Designing a minibinder against a phosphotyrosine protein phosphatase I domain-containing protein

The target is a phosphotyrosine protein phosphatase I domain-containing protein.

Target sequence: MCYRRPCTLEERSNVKNVLFVCSQNKLRSPTAEQVFAGWPEIEVSSAGTNNDAENPLSNELIEWADIVFVMEKAHRAKVQGKYRSALKDKRLICLHIPDDYDFMDPALVQLLKAKVPRHL

Starting binder: QSIEEMFLEYNEEKIKEYKVKNVPEVSYHARRFQVYMRKEKGVKISIKMQFKLKRMGVKLWKKLQQ

Here is the predicted structure of the unmutated complex.
Amino acid sequence: MCYRRPCTLEERSNVKNVLFVCSQNKLRSPTAEQVFAGWPEIEVSSAGTNNDAENPLSNELIEWADIVFVMEKAHRAKVQGKYRSALKDKRLICLHIPDDYDFMDPALVQLLKAKVPRHL
Amino acid sequence: QSIEEMFLEYNEEKIKEYKVKNVPEVSYHARRFQVYMRKEKGVKISIKMQFKLKRMGVKLWKKLQQ
């Protein structure tokens, strides 16, 4: 416990902006956004690499983000190729989660909880 | 009607309809609103506004729990 002043660590805000990316933004990345919504010290959003995604990835989203999680190597390559400048000061991490899960599938939720927190 | 007013009506309706229980579920419906606005109304909500709406939704939900 810190008592030098009334729990100063609890008064500090060090919010990280976390962006989850898959192709269509329908299954994997929205699941990740929902799983980590409300976690302390982060704000979350999600997007898709395809132009017809539910929430298409953009320079604005990458510039907002501190950490970008992609699901597959193909997503990493596409994001790096298209958004090189916006990614300059950002962490880009591939979770290696295949397109095998429906939205909020318990197995997907468990994988996300095992893989994401170590990078926050 | 402003985007904020439209959102609050939408969000309160979803809170009641889905019996929203926690912050992650509130955040989900805030995300659905901006997708709805873009796809059905042709209105793109800026990322700054999206987070404002998310905070407003959580605040509304907490008031409804009292």
């Amino acid at each position: 416990m810190c008592y030098r002043r009334p729990c100063t660590l609890e008064e500090r805000s060090n919010v990280k902006n976390v962006l989850f990316v898959c192709s269509q933004n329908k299954l994997r990345s929205p699941t990740a956004e929902q799983v980590f919504a409300g976690w302390p010290e982060i704000e979350v959003s999600s997007a898709g690499t395809n132009n017809d995604a539910e929430n298409p990835l953009s320079n604005e989203l990458i510039e907002w983000a501190d950490i970008v999680f992609v699901m597959e190597k193909a997503h990493r390559a596409k994001v790096q190729g298209k958004y090189r400048s916006a990614l300059k000061d950002k962490r880009l991490i591939c979770l290696h989660i295949p397109d095998d899960y429906d939205f909020m599938d318990p197995a997907l939720v468990q994988l996300l909880k095992a893989k994401v927190p170590r990078h926050l | 009607q402003s985007i904020e007013e439209m959102f609050l009506e939408y969000n309160e309706e979803k809170i009641k309809e889905y019996k929203v229980k926690n912050v992650p579920e509130v955040s989900y419906h805030a995300r659905r609103f901006q997708v709805y606005m873009r796809k059905e109304k042709g209105v793109k909500i800026s990322i700054k506004m999206q987070f404002k709406l998310k905070r407003m939704g959580v605040k509304l939900w907490k008031k409804l729990q009292q």

All structures and mutational effects here come from computation, not from experiment.

Q: Would P24Q with Q50Y disrupt the starting design's binding to the target?

A: No, predicted binding is greatly enhanced. Binder Gln24 keeps proline's contacts with target Gln34 and Ala37 and adds a hydrogen bond to the Ala37 backbone. Binder Tyr50 hydrogen-bonds to target Glu33, where glutamine had no lasting contact. Either new bond could explain the gain. This mutant becomes the current lead.

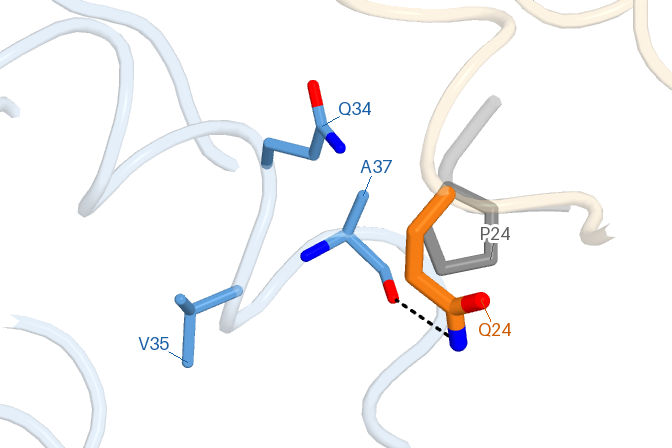
P24Q beside target Gln34, Val35 and Ala37, with the old side chain gray, the new one orange and target residues blue. In every panel, a dashed line is a polar contact in that particular model; a bond that most other predictions lack is treated as absent in the text.

Q: So if I introduce R32H and Y50H, does binding go down?

A: Yes, it is predicted to drop. Binder His32 loses arginine's salt bridge to target Glu54, and binder His50 only grazes target Glu33. Histidine, shorter and mostly uncharged, may be a poor substitute at either site. We keep the current lead.

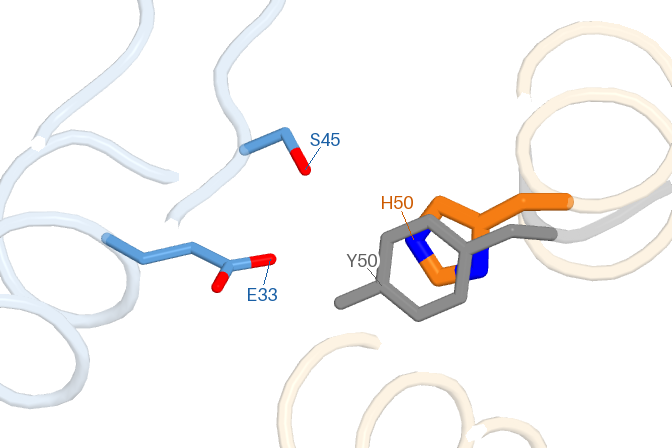
Y50H beside target Glu33 and Ser45.

Q: Weaker or stronger: the binder with E25Y and Q34T?

A: Much weaker, by prediction. In the current lead's second helix, Glu25 brushes target Gln34, and the binder's own Gln34 hydrogen-bonds to target Asn55. The mutant cannot be placed reliably on the target, so its contacts offer no explanation.

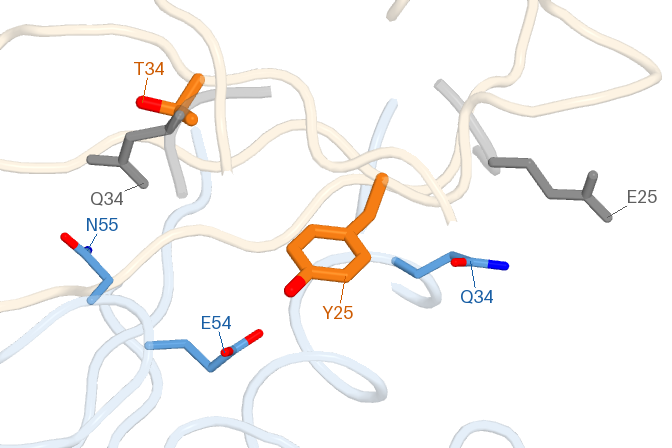
Q34T and E25Y overlaid on the current lead's pose, near target Gln34, Glu54 and Asn55.

Q: Do R32H and V35R give the target a stronger partner than the current lead?

A: No, a far weaker one in the model. The salt bridge to target Glu54 passes from binder position 32 to 35, where valine only made packing contact. Meanwhile, binder Arg31 loses its salt bridge to target Glu33 and its hydrogen bonds to target Ser45 and Ser46. That rearrangement may be the cost.

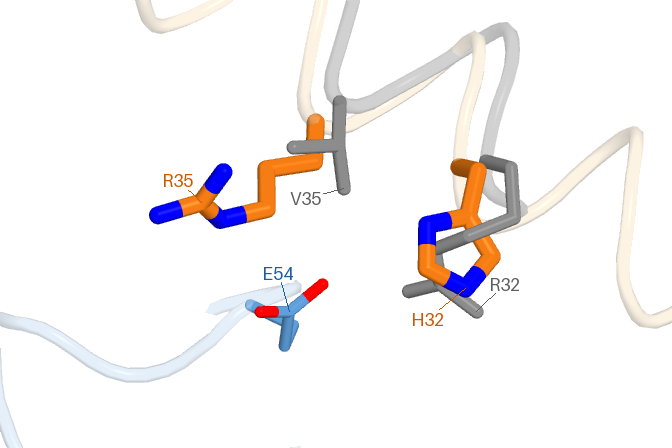
V35R and R32H beside target Glu54.

Q: Would R31Q with K39Y disrupt binding?

A: No, predicted binding looks undisturbed. Binder Gln31 exchanges arginine's polar network for a hydrogen bond to target Glu33 and contact with Pro30. Binder Tyr39 rests against target Glu54, which lysine only skimmed, and bonds to the backbone of target Ala53. Gains may offset losses, and neither mutation is kept.

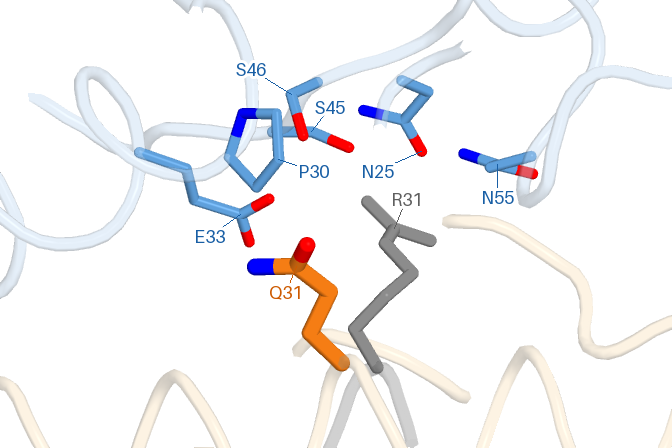
R31Q among target Pro30, Glu33, Ser45 and Ser46.

Q: If I introduce Q24V and Y28L, does binding go down?

A: Yes, predicted binding falls steeply. Binder Val24 still touches target Gln34 but loses Ala37, since its side chain cannot hydrogen-bond. Binder Leu28 keeps contact with target Phe103 and adds Gln34, but lacks tyrosine's ring. Either loss may matter.

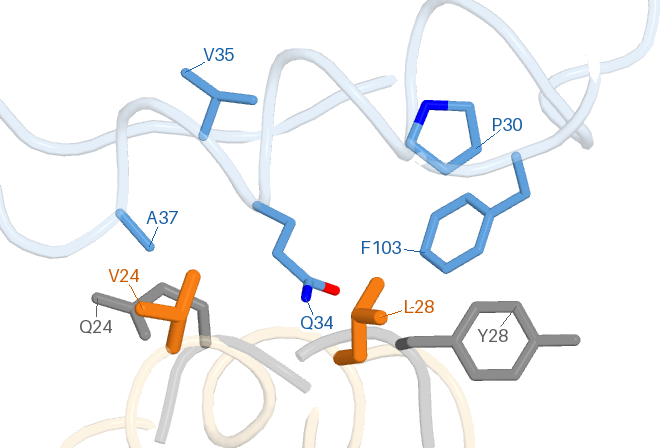
Q24V and Y28L near target Gln34, Ala37 and Phe103.

Q: Weaker or stronger: the binder with K19E and R31Y?

A: Much stronger, by prediction. Binder Arg31 engaged target Glu33, Ser45, Ser46 and Asn55, whereas tyrosine lies against target Pro30 and hydrogen-bonds to the backbone of target Asn25. Aromatic rings often pair well with proline. Binder position 19, in a loop, has no persistent contact before or after, so Tyr31 offers the more visible explanation, though the two are not tested separately. Both enter the current lead.

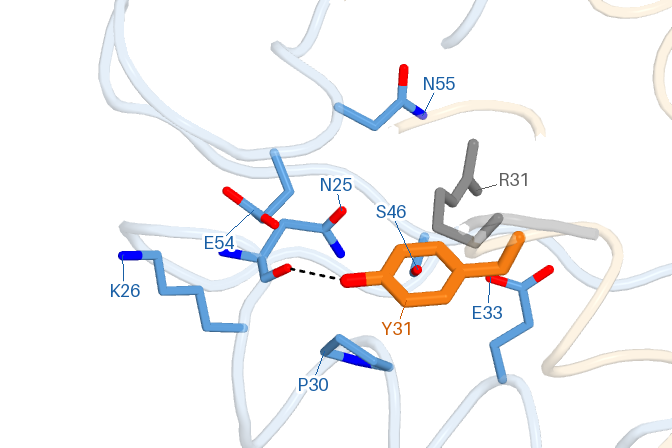
R31Y among target Asn25, Pro30, Glu33 and Ser46.

Q: Could you check whether Y31F and F51K give the target a stronger partner?

A: No, an equivalent one, as modelled. Binder Phe31 loses the hydrogen bond but sits against target Asn25 and Pro30, suggesting that the hydroxyl is dispensable. In the binder's third helix, Lys51 retains contact with target Glu43 but lets go of Val44 and Trp64. The current lead stands.

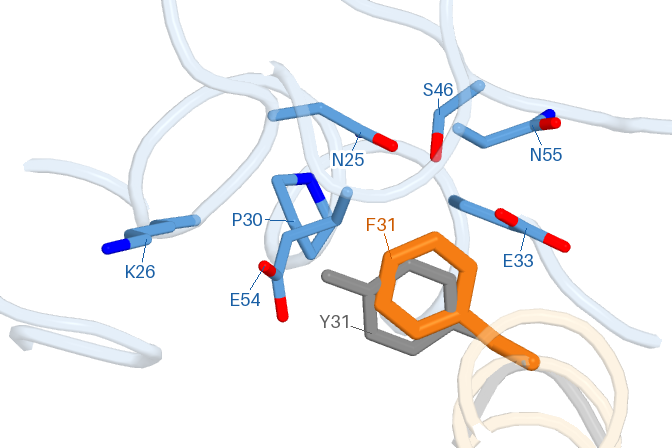
Y31F near target Asn25 and Pro30.

Q: Would F51I disrupt binding?

A: No, it enhances predicted binding. Binder Ile51 gives up target Val44 but keeps Glu43 and Trp64. Binder Arg55 gains a salt bridge to target Glu43, and binder Tyr50 settles against target Glu33. Isoleucine's compact, branched shape may help seat the helix. This mutant becomes the current lead.

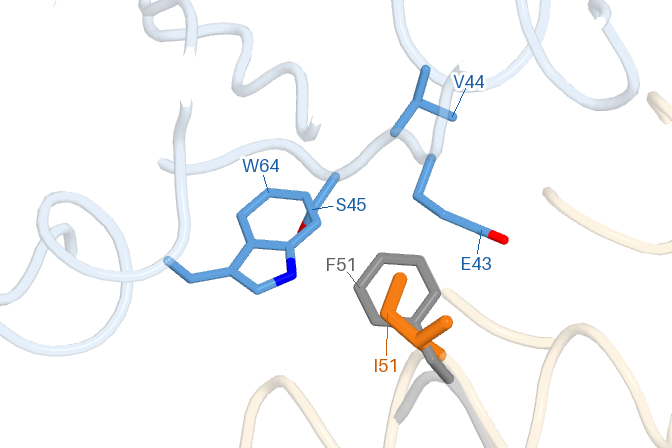
F51I beside target Glu43, Val44 and Trp64.

Q: So if I introduce I47F, does binding go down?

A: Yes, sharply, in the prediction. Binder Ile47, in the third helix, nestles against target Glu60, Leu61 and Trp64. The mutant finds no dependable placement, perhaps because the ring is too bulky for that spot.

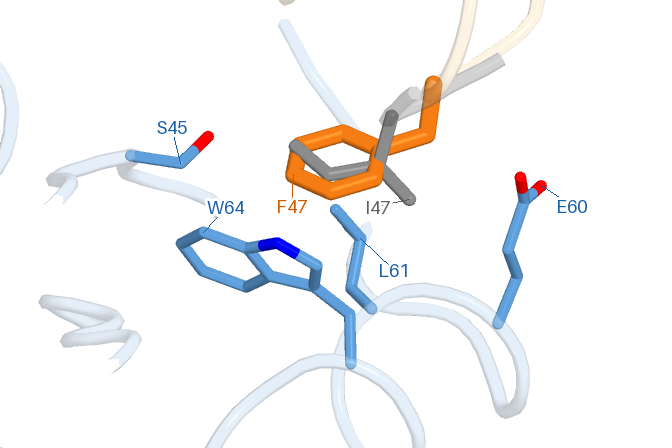
I47F near target Glu60, Leu61 and Trp64.

Q: Weaker or stronger: the binder with Y28I and Y31N?

A: Far weaker, as computed. The binder loses two rings, one against target Gln34 and Phe103, the other against target Pro30. Lost packing is a plausible cause, but the mutant's position is too uncertain to tell.

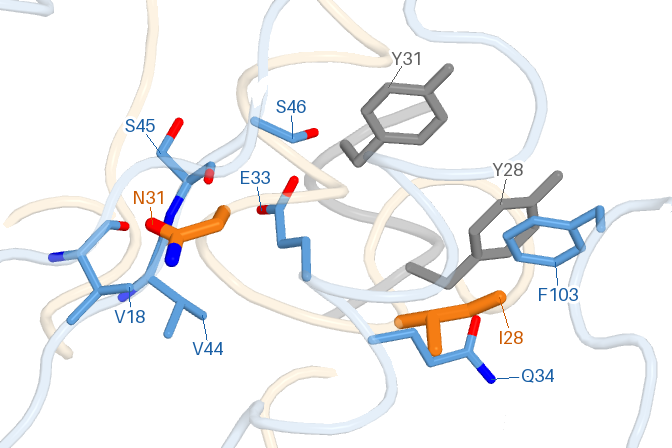
Y31N and Y28I overlaid on the current lead's pose, near target Glu33, Gln34 and Phe103.

Q: Does I51M give the target a stronger partner than the current lead?

A: No, the model finds them about equal. Binder Met51 touches target Glu43 and Trp64 just as isoleucine does, so either nonpolar chain seems to serve. Isoleucine stays.

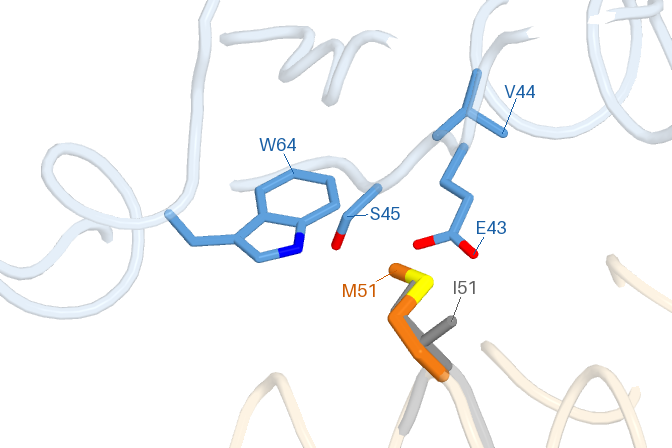
I51M beside target Glu43 and Trp64.

Q: Would S27Q with Y31N disrupt binding?

A: Yes, predicted binding is badly disrupted. Binder Gln27 leans on target Ala37, which serine hardly reached. Binder Asn31 hydrogen-bonds to target Glu33 but leaves Asn25 and Pro30. Asparagine may be too short here, although both mutants carrying it have a second mutation.

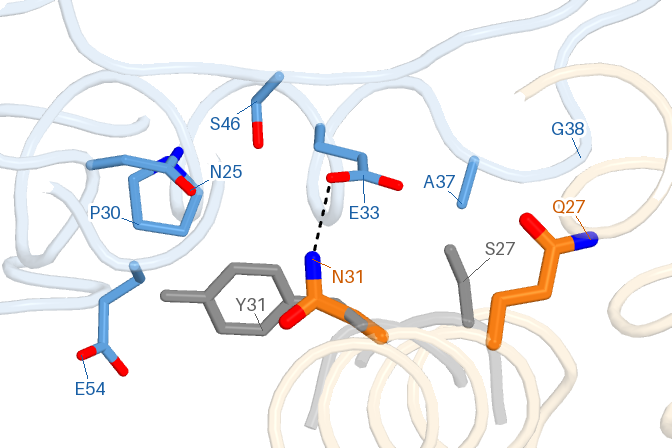
Y31N and S27Q among target Asn25, Pro30, Glu33 and Ala37.

Q: If I introduce Y28R and Q34I, does binding go down?

A: Yes, a large drop is predicted. Binder Tyr28 lay against target Gln34 and Phe103, while binder Gln34 only brushed target Asn55. Trading that ring for a charge may be the greater harm, but no trustworthy complex emerges to show it.

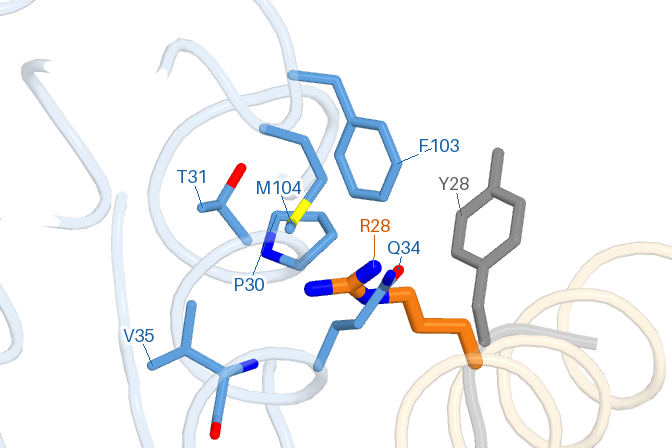
Y28R overlaid on the current lead's pose, near target Gln34 and Phe103.

Q: Weaker or stronger: the binder with Y31K?

A: Neither, by prediction. Binder Lys31 leaves target Pro30 but forms a salt bridge with target Glu33 and hydrogen bonds with Asn25 and Ser46. These apparently compensate for the ring. We keep tyrosine.

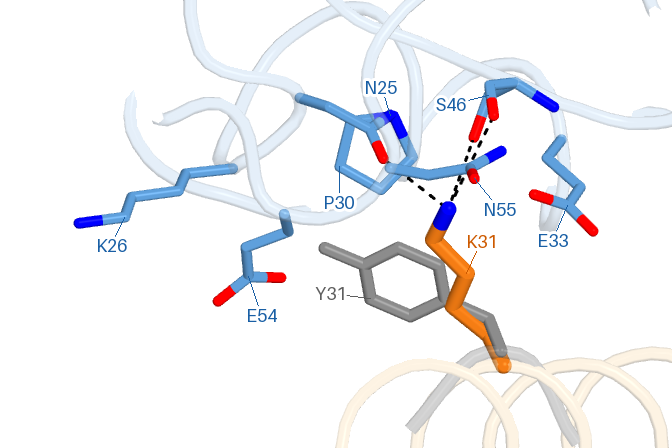
Y31K among target Asn25, Pro30, Glu33 and Ser46.

Q: Do Q24L and K54T give the target a stronger partner?

A: No, a far weaker one is predicted, with no reliable binding position. Leucine cannot supply binder Gln24's hydrogen bond to target Ala37. Threonine lacks the charge and reach with which binder Lys54 engaged target Glu33 and the Val44 backbone. Either could be responsible.

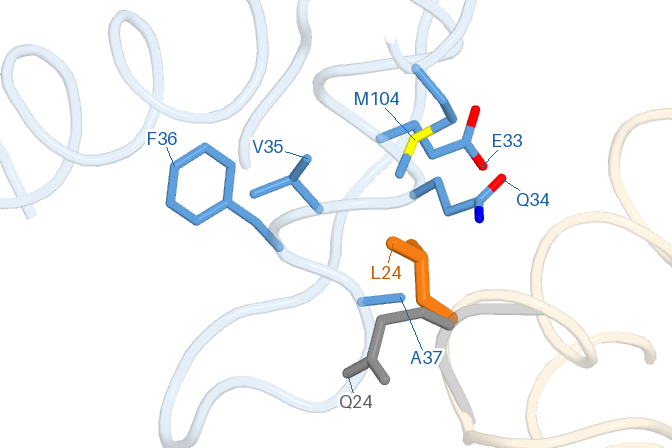
Q24L overlaid on the current lead's pose, near target Gln34 and Ala37.

Q: Would Y50T disrupt binding?

A: Yes, severely, in the model. Binder Tyr50 hydrogen-bonds to target Glu33 and lies against it and Ser45. Threonine holds no lasting contact, presumably because it cannot span the gap.

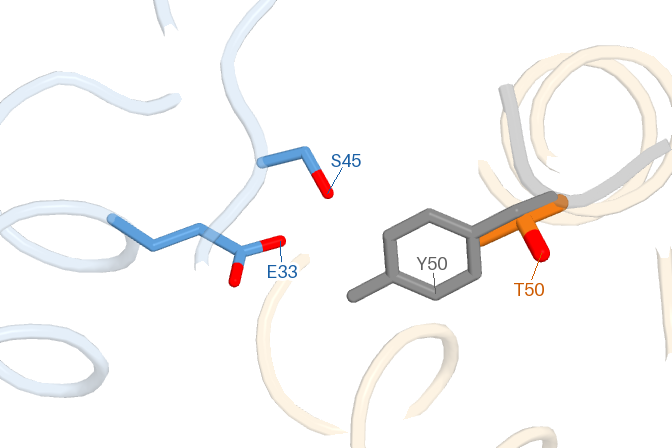
Y50T beside target Glu33 and Ser45.

The best design overall carries K19E, P24Q, R31Y, Q50Y and F51I, and is predicted to bind far better than the starting binder.

Final binder: QSIEEMFLEYNEEKIKEYEVKNVQEVSYHAYRFQVYMRKEKGVKISIKMYIKLKRMGVKLWKKLQQ

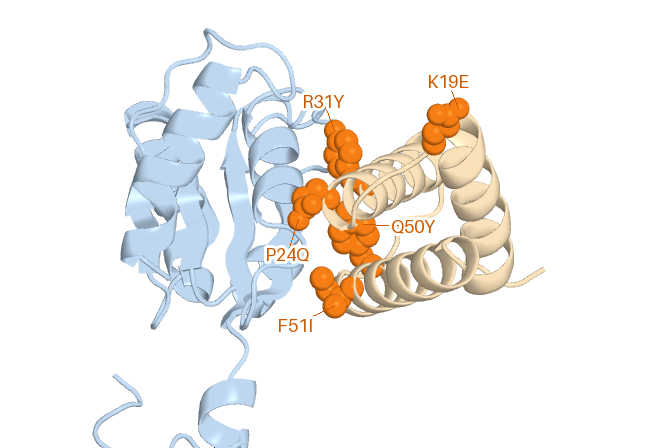
The final complex, with the target pale blue, the binder pale orange and the mutated side chains as orange spheres.

On the binder's second helix, the predictions favor a hydrogen-bond donor at 24 for the backbone of target Ala37 and an aromatic ring at 28 against target Gln34 and Phe103, though both lessons rest on paired mutations. Binder position 31 does well with a ring against target Pro30 or a lysine reaching target Glu33. Binder Val35, Arg38 and Lys39 meet the target loop around Glu54.

On the third helix, the predictions favor isoleucine at 47 against target Leu61 and Trp64, tyrosine at 50 reaching target Glu33, and isoleucine or methionine at 51. Around them, binder Lys44, Lys54 and Arg55 pair with target Glu60, Glu33 and Glu43, respectively. They argue against a bulky ring at binder position 47 or a short side chain at 50 and, less certainly, against asparagine at 31, a nonpolar residue at 24 or losing the ring at 28.